Side-chain swaps in a minibinder against a Nocardia DUF4254 protein

The target was a DUF4254 domain-containing protein from Nocardia.

Target sequence: MGPYGATVVVGISDGRGPFLSPEVLLCAIQGHLDSDAPMARWARQLSCLYRDWITDPAAGQRIREQIGDVIAAIDAWVCGQLPRPLPGVPRGTDSVGGVIARVAEAWACANWALHDLDDAVQRHRAWDHLAEMSEGYEDLVRMVMDGLIILPKSWPGIGWPCIEATACAGPRRRGEA

Starting minibinder: GEKEKQIKKGVYRLLLAAYQARLDALQKDYKDFLASGNKINPEEQKQFYLERIDRAQKKIDKFKAKIAQ

Here is the predicted structure of the unmutated complex.
């Protein structure tokens, strides 16, 4: 194996469509995958954002908005890349980006628990949860790619409402109702 | 190099710990099921626990092999 650039080959063939395999996704989340795949970059961004939120709770609103932006980017990118679902299949409640974000969050929490949490019972639960999320991700990807479930096209999560961000937001919108 | 190899082993050790925790939880749930006396589809429920336990064990074996490399 070459240096940091060669590790991307292992596990890529195990993914399906836009999805990384669970192990490759977790490598990307941990920052140990050098890949041009957009999903790998977004997964790492999400994990860094959750780590930053854990270390700076006061920045939580801003970080939540940034997480929502990454979720939206994933959802827009996967649009049109998923197989057409079979008739009558069940619907999930998280978008693709939301699912990736939940895996990244589980890793950030488990990593924090490994290094900073003194409570062995809660640390064990965080590790169990990470494994449970990895299994759930693997199963969900199979169902989506087999056309057996429909996920929402987008759901960046509940964000704190933003007053229109700048003066460039169009001046007359308030007066037209 | 040696630093990169140790980082990769650290990643697999975390995953191994996670799946060991998962196995512990599944084994406890299985023991609680057996002790509960619940008779609703008991053989089907037993197979559900055994399949999930087997899956967690296979992940554990995989990560142990990665660490040993």

All structures and binding outcomes described here were computed, and none was measured.

The first mutant, L14T, had greatly improved predicted affinity. In the binder's first helix, Leu14 had rested against target Trp127. Thr14 kept that contact, reached target Trp107 and formed a hydrogen bond with target Gln30. Threonine carries both a methyl and a hydroxyl, which probably suited a site with aromatic rings beside a polar amide. Binder Glu4 and Ile7 also gained contacts near the target's N-terminus. This mutant became the incumbent, the best design so far and the base for further swaps.

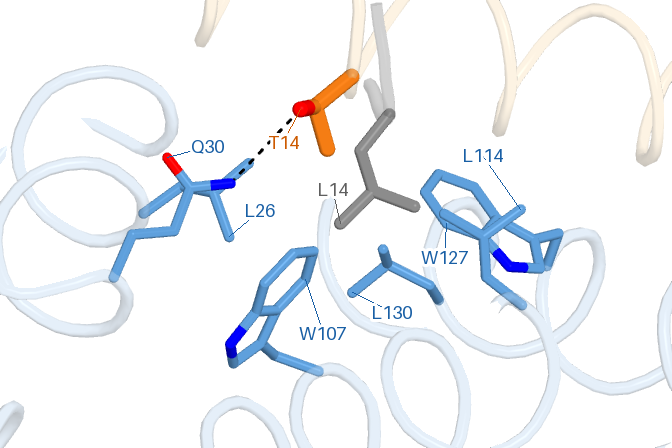
L14T among target Leu26, Gln30, Trp107, Leu114, Trp127 and Leu130, with the old side chain gray, the new one orange and target residues blue. These views use one predicted model apiece and draw its polar contacts as dashes; only those that persist from model to model count as bonds in the text.

Against the incumbent, F63Y won on predicted affinity. Phe63, in the binder's second helix, already touched target Glu23, and tyrosine kept that contact while adding a hydrogen bond to it. Pairing a hydroxyl with the carboxylate plausibly explained the gain, which came even as binder Glu4 and Ile7 lost contacts near the target's N-terminus. The swap was carried forward.

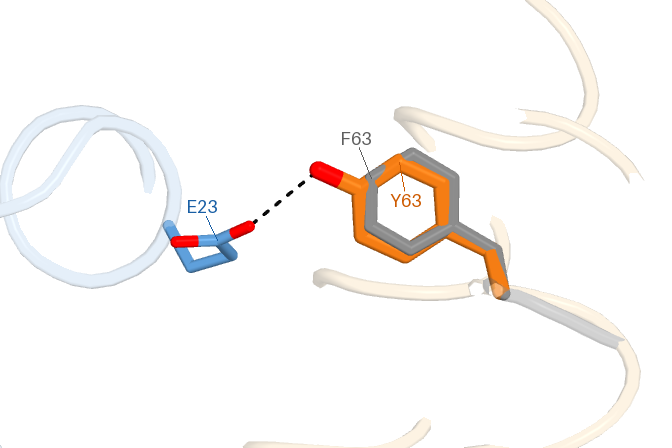
F63Y beside target Glu23.

Modeling suggested that the binder retained its affinity upon Y19F. Tyr19 in the binder's first helix lay against target Ala131, while Phe19 met both Ala131 and Glu135. This hydroxyl appeared dispensable, but removing it brought no clear benefit, and the incumbent stayed.

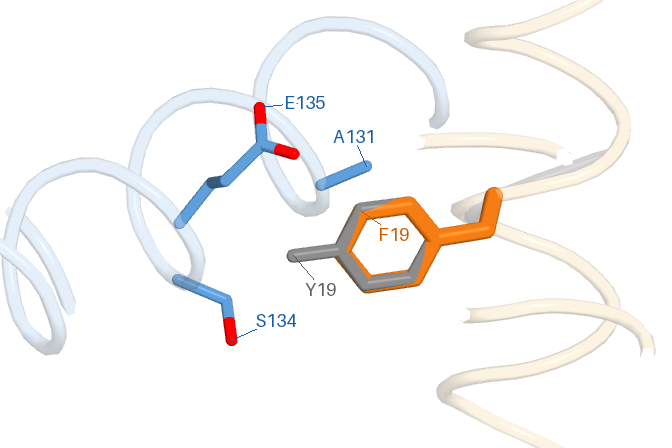
Y19F near target Ala131, Ser134 and Glu135.

With V11F, the advantage in predicted binding went to the incumbent. Binder Val11 sat in the first helix against target Glu23, Leu26 and Cys27. Phenylalanine kept those partners and reached target Gln30, but binder Ile7, Tyr12 and Thr14 lost touch with target His32, Glu23 and Leu26, respectively. The ring may have been too bulky for its neighbors to stay seated, and new contacts elsewhere did not make up the difference.

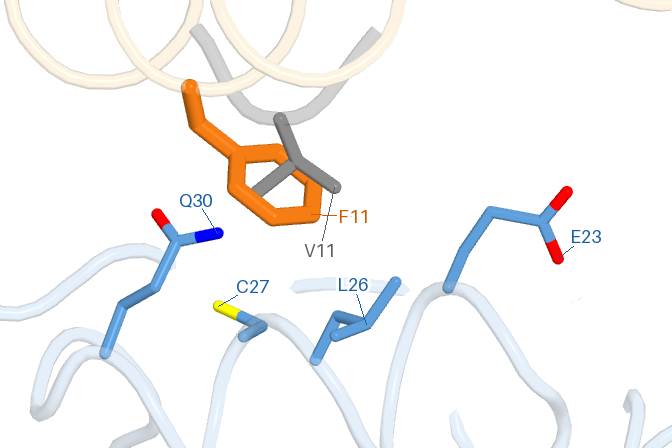
V11F against target Glu23, Leu26, Cys27 and Gln30.

Under A25K, interaction with the target was predicted to be essentially unaffected. Ala25 in the binder's first helix only grazed target Asp128. Lysine made fuller contact but formed no salt bridge, despite the opposite charges. New hydrogen bonds from binder Glu4 and Lys8 to the backbone of target Gly11 brought no evident reward, and the swap was not kept.

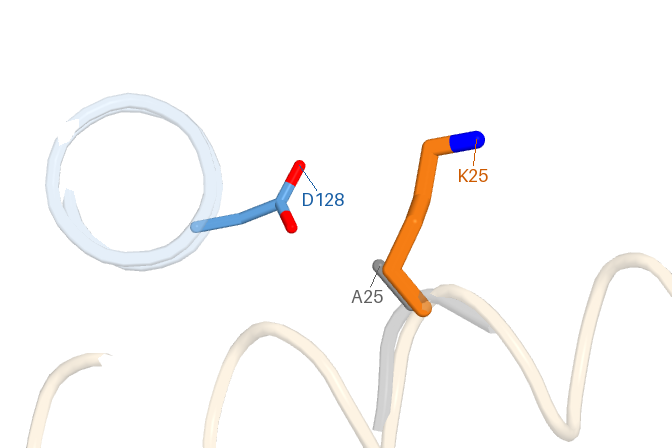
A25K beside target Asp128.

Predicted affinity for A21L was compromised. Binder Ala21, in the first helix, nestled among target His124, Trp127 and Asp128. Leucine still met the two rings but lost Asp128, suggesting that the larger side chain fitted this space less well. Alanine stayed.

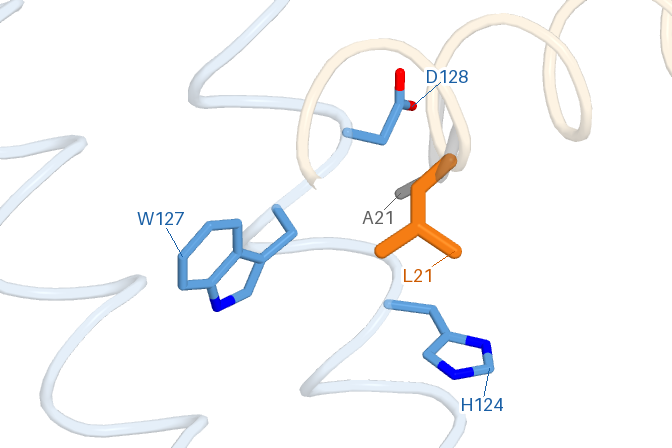
A21L among target His124, Trp127 and Asp128.

K59F tied with the incumbent on modeled affinity. Lys59 in the binder's second helix had formed a salt bridge with target Glu138, whereas phenylalanine leaned on target Glu135. Either the bridge contributed little or the new contact offset its loss. The swap was set aside.

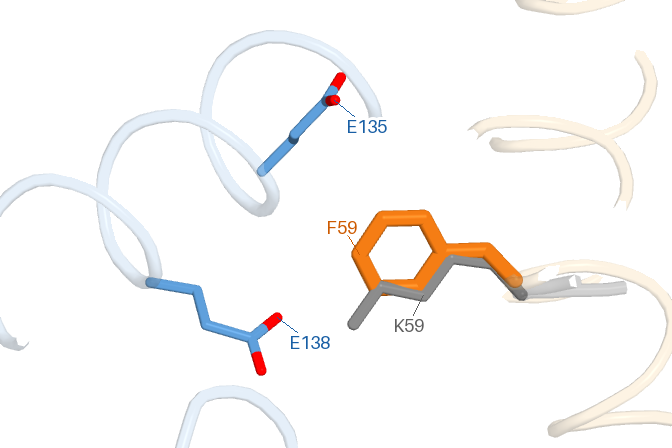
K59F near target Glu135 and Glu138.

Modeling suggested a large loss of affinity upon R22V. From the binder's first helix, Arg22 had formed salt bridges with target Asp128 and Glu132 and lain against Ala131. The mutant could not be placed on the target with confidence, so its contacts were unknown. A short, uncharged valine presumably could not replace arginine's reach and charge on this acidic surface, and arginine was retained.

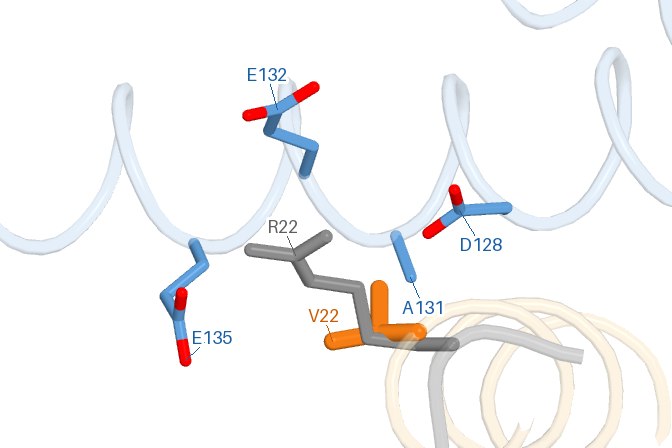
R22V laid onto the earlier design's pose, with target Asp128, Ala131, Glu132 and Glu135.

Between I7E+K8R+K59R and the incumbent, predicted binding favored the incumbent. In the binder's first helix, Glu7 touched target His32 as isoleucine had, and Arg8, like lysine, found no steady partner. In its second helix, Arg59 preserved the salt bridge to target Glu138. Binder Tyr12 lost contact with target Glu23, but these small differences did not clearly explain the decline, and no single swap could be blamed.

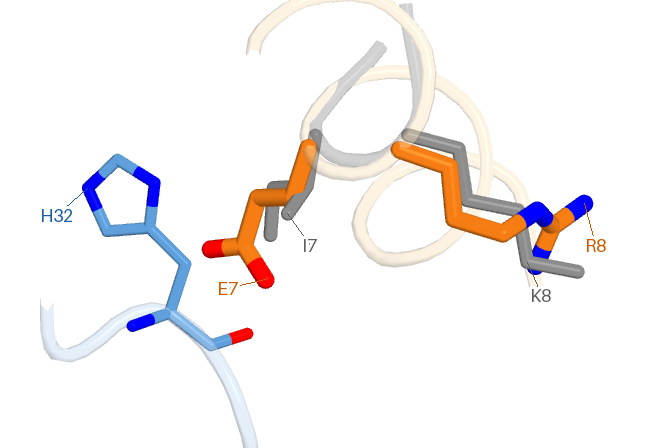
I7E and K8R with target His32, the old binder laid onto the new pose.

E4A was expected to leave the interaction about the same. Neither glutamate nor alanine at this early position in the binder's first helix held a lasting contact with the target, which fitted the neutral result. The incumbent stayed.

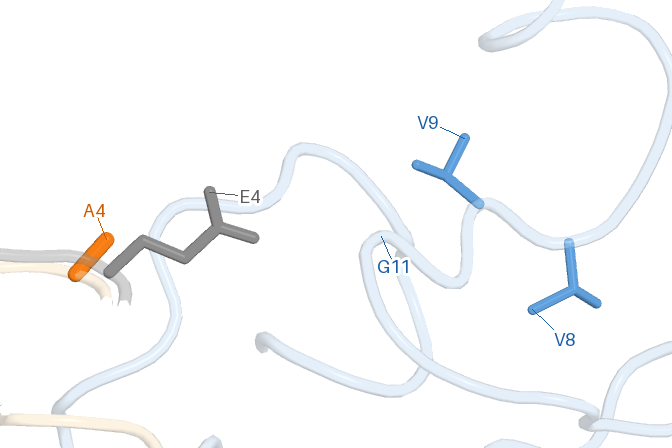
E4A with target Val8, Val9 and Gly11.

Computed affinity for E4P+A18G+R52V was severely compromised. Binder Ala18 had fitted against target Trp127, Leu130 and Ala131, whereas glycine only brushed the surface. Binder position 4 remained without a steady partner, and position 52 in the second helix gave up a faint contact with target Glu132. Binder Val11 and Thr14 also lost contacts, both parting from target Leu26. Losing the alanine methyl may have loosened the fit, and glycine and proline can both destabilize a helix, but the swaps were not tested separately. None was kept.

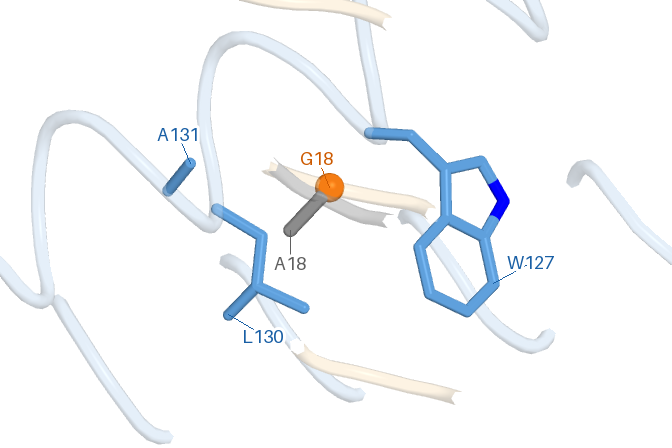
A18G against target Trp127, Leu130 and Ala131.

K8M+Y19F+E51M beat the incumbent on predicted affinity. Where binder Lys8 had lacked a stable contact, Met8 lay against target Glu23 and Cys27. Binder Phe19 again added target Glu135 to its contact with Ala131, while position 51 in the second helix had no steady partner before or after. A flexible, nonpolar methionine extending the first helix's footprint was a plausible cause, especially as Y19F alone had tied, but no mutant isolated K8M. All three swaps were carried forward.

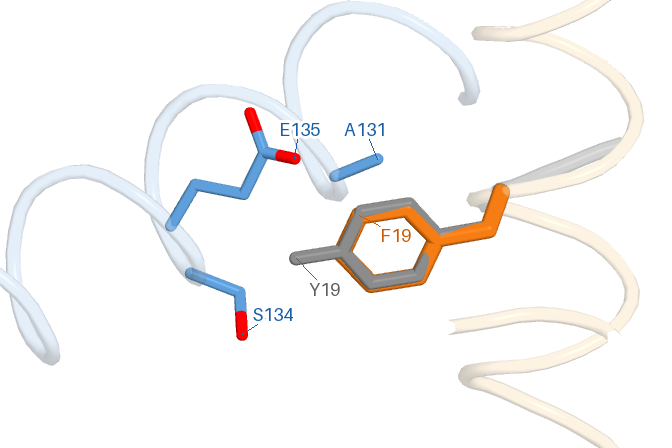
Y19F with target Ala131, Ser134 and Glu135.

Upon L15M, modeling indicated that the binder kept about the same affinity. Leu15 in the binder's first helix touched target Glu23 and Leu26, and methionine added target Pro22. Binder Arg22 also gained a salt bridge with target Glu135. The two similarly sized hydrophobic side chains seemed interchangeable, and leucine stayed.

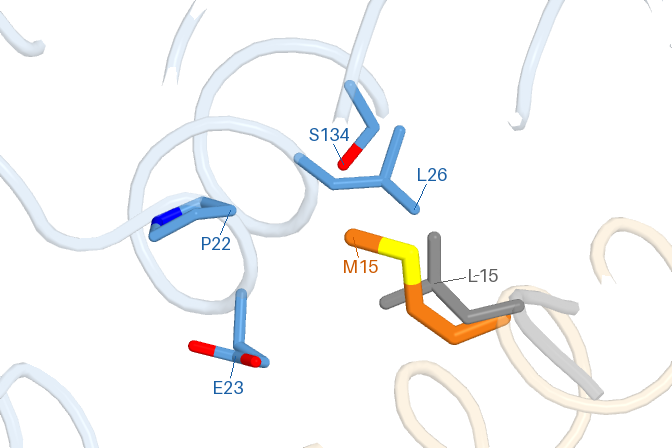
L15M among target Pro22, Glu23, Leu26 and Ser134.

A21S against the incumbent was a tie in predicted binding. Serine kept alanine's contacts with target His124, Trp127 and Asp128, consistent with a site that accepted small side chains more readily than leucine. Elsewhere, binder Glu4 reached target Val8, and binder Asp24 lay less closely against His124. The swap was not adopted.

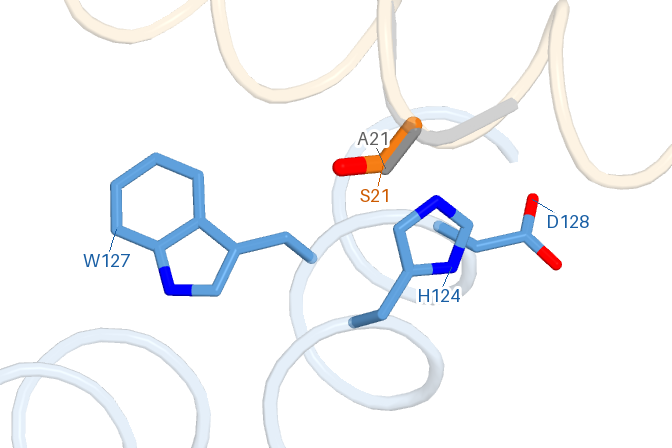
A21S among target His124, Trp127 and Asp128.

Under D24T, the modeled interaction was largely unaffected. Asp24 in the binder's first helix had both touched and hydrogen-bonded to target His124. Threonine kept the touch without the bond, while the backbone of binder Ala21 gained a hydrogen bond to that histidine, possibly compensating along with new contacts elsewhere. The incumbent stayed.

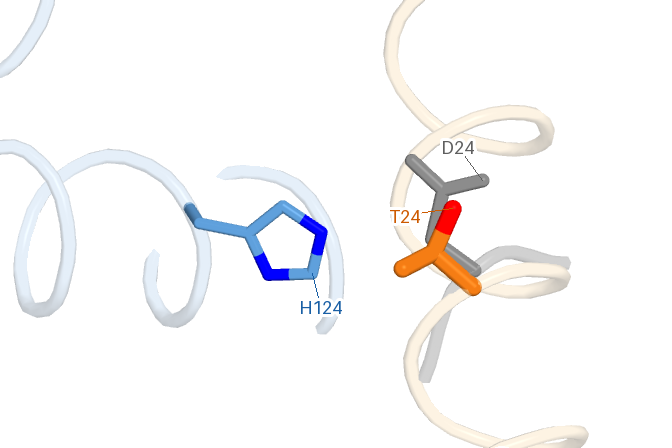
D24T beside target His124.

Predicted affinity for A21T+R22Y+D24A was reduced. The binder settled into a different pose, with its Thr21 against target Leu114 and its Ala24 lacking the aspartate's hold on target His124. Binder Tyr22 met target Trp127 and hydrogen-bonded to His124, and the arginine's salt bridges were gone. Their loss echoed R22V, but with three swaps and a changed pose the cause could not be assigned. The mutant was dropped.

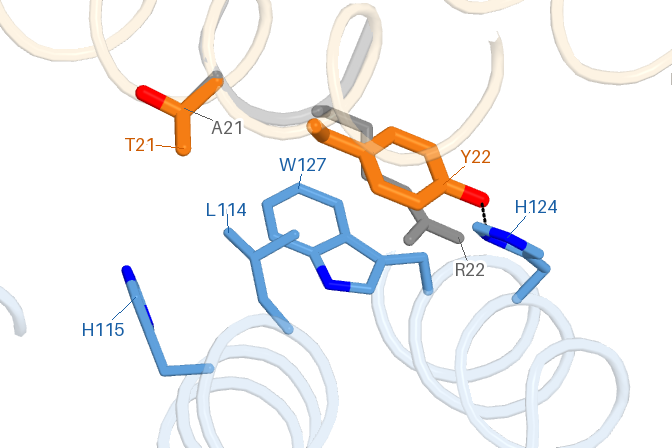
R22Y and A21T with target Leu114, His115, His124 and Trp127, the old binder laid onto the new pose.

The best design overall carried K8M+L14T+Y19F+E51M+F63Y. It was predicted to bind far better than the start, and its interface was modeled with confidence.

Final sequence: GEKEKQIMKGVYRTLLAAFQARLDALQKDYKDFLASGNKINPEEQKQFYLMRIDRAQKKIDKYKAKIAQ

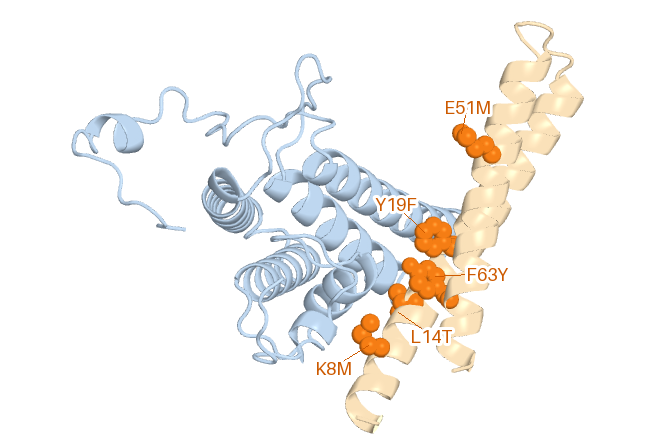
The whole final complex, with the target pale blue, the binder pale orange and side chains that differ from the start as orange spheres.

The predictions favored a binder whose first helix carried most of the interface. The clearest preferences were for threonine at binder position 14, bonding to target Gln30 beside Trp107 and Trp127, and arginine at 22, pairing with target Asp128 and Glu132. Between them, alanines at binder positions 17, 18 and 21 lay close against the target helix running through His124 to Ala131, with serine tolerated at 21. The target patch of Glu23, Leu26 and Cys27 suited moderately sized hydrophobic residues on the binder: valine at 11, leucine or methionine at 15, and possibly methionine at 8. Either phenylalanine or tyrosine served at 19.

On the binder's second helix, the predictions favored tyrosine at 63 as a hydrogen-bond donor to target Glu23. Binder Arg55, Lys59 and Lys62 paired with target acids, although Lys59 was replaceable and the other two were never varied. Single swaps at binder positions 4, 24 and 25 made little predicted difference. The changes to avoid, by these predictions, were bulky side chains at 11 or 21, removal of the arginine at 22 and, less certainly because they came only in combination, glycine or proline in the first helix.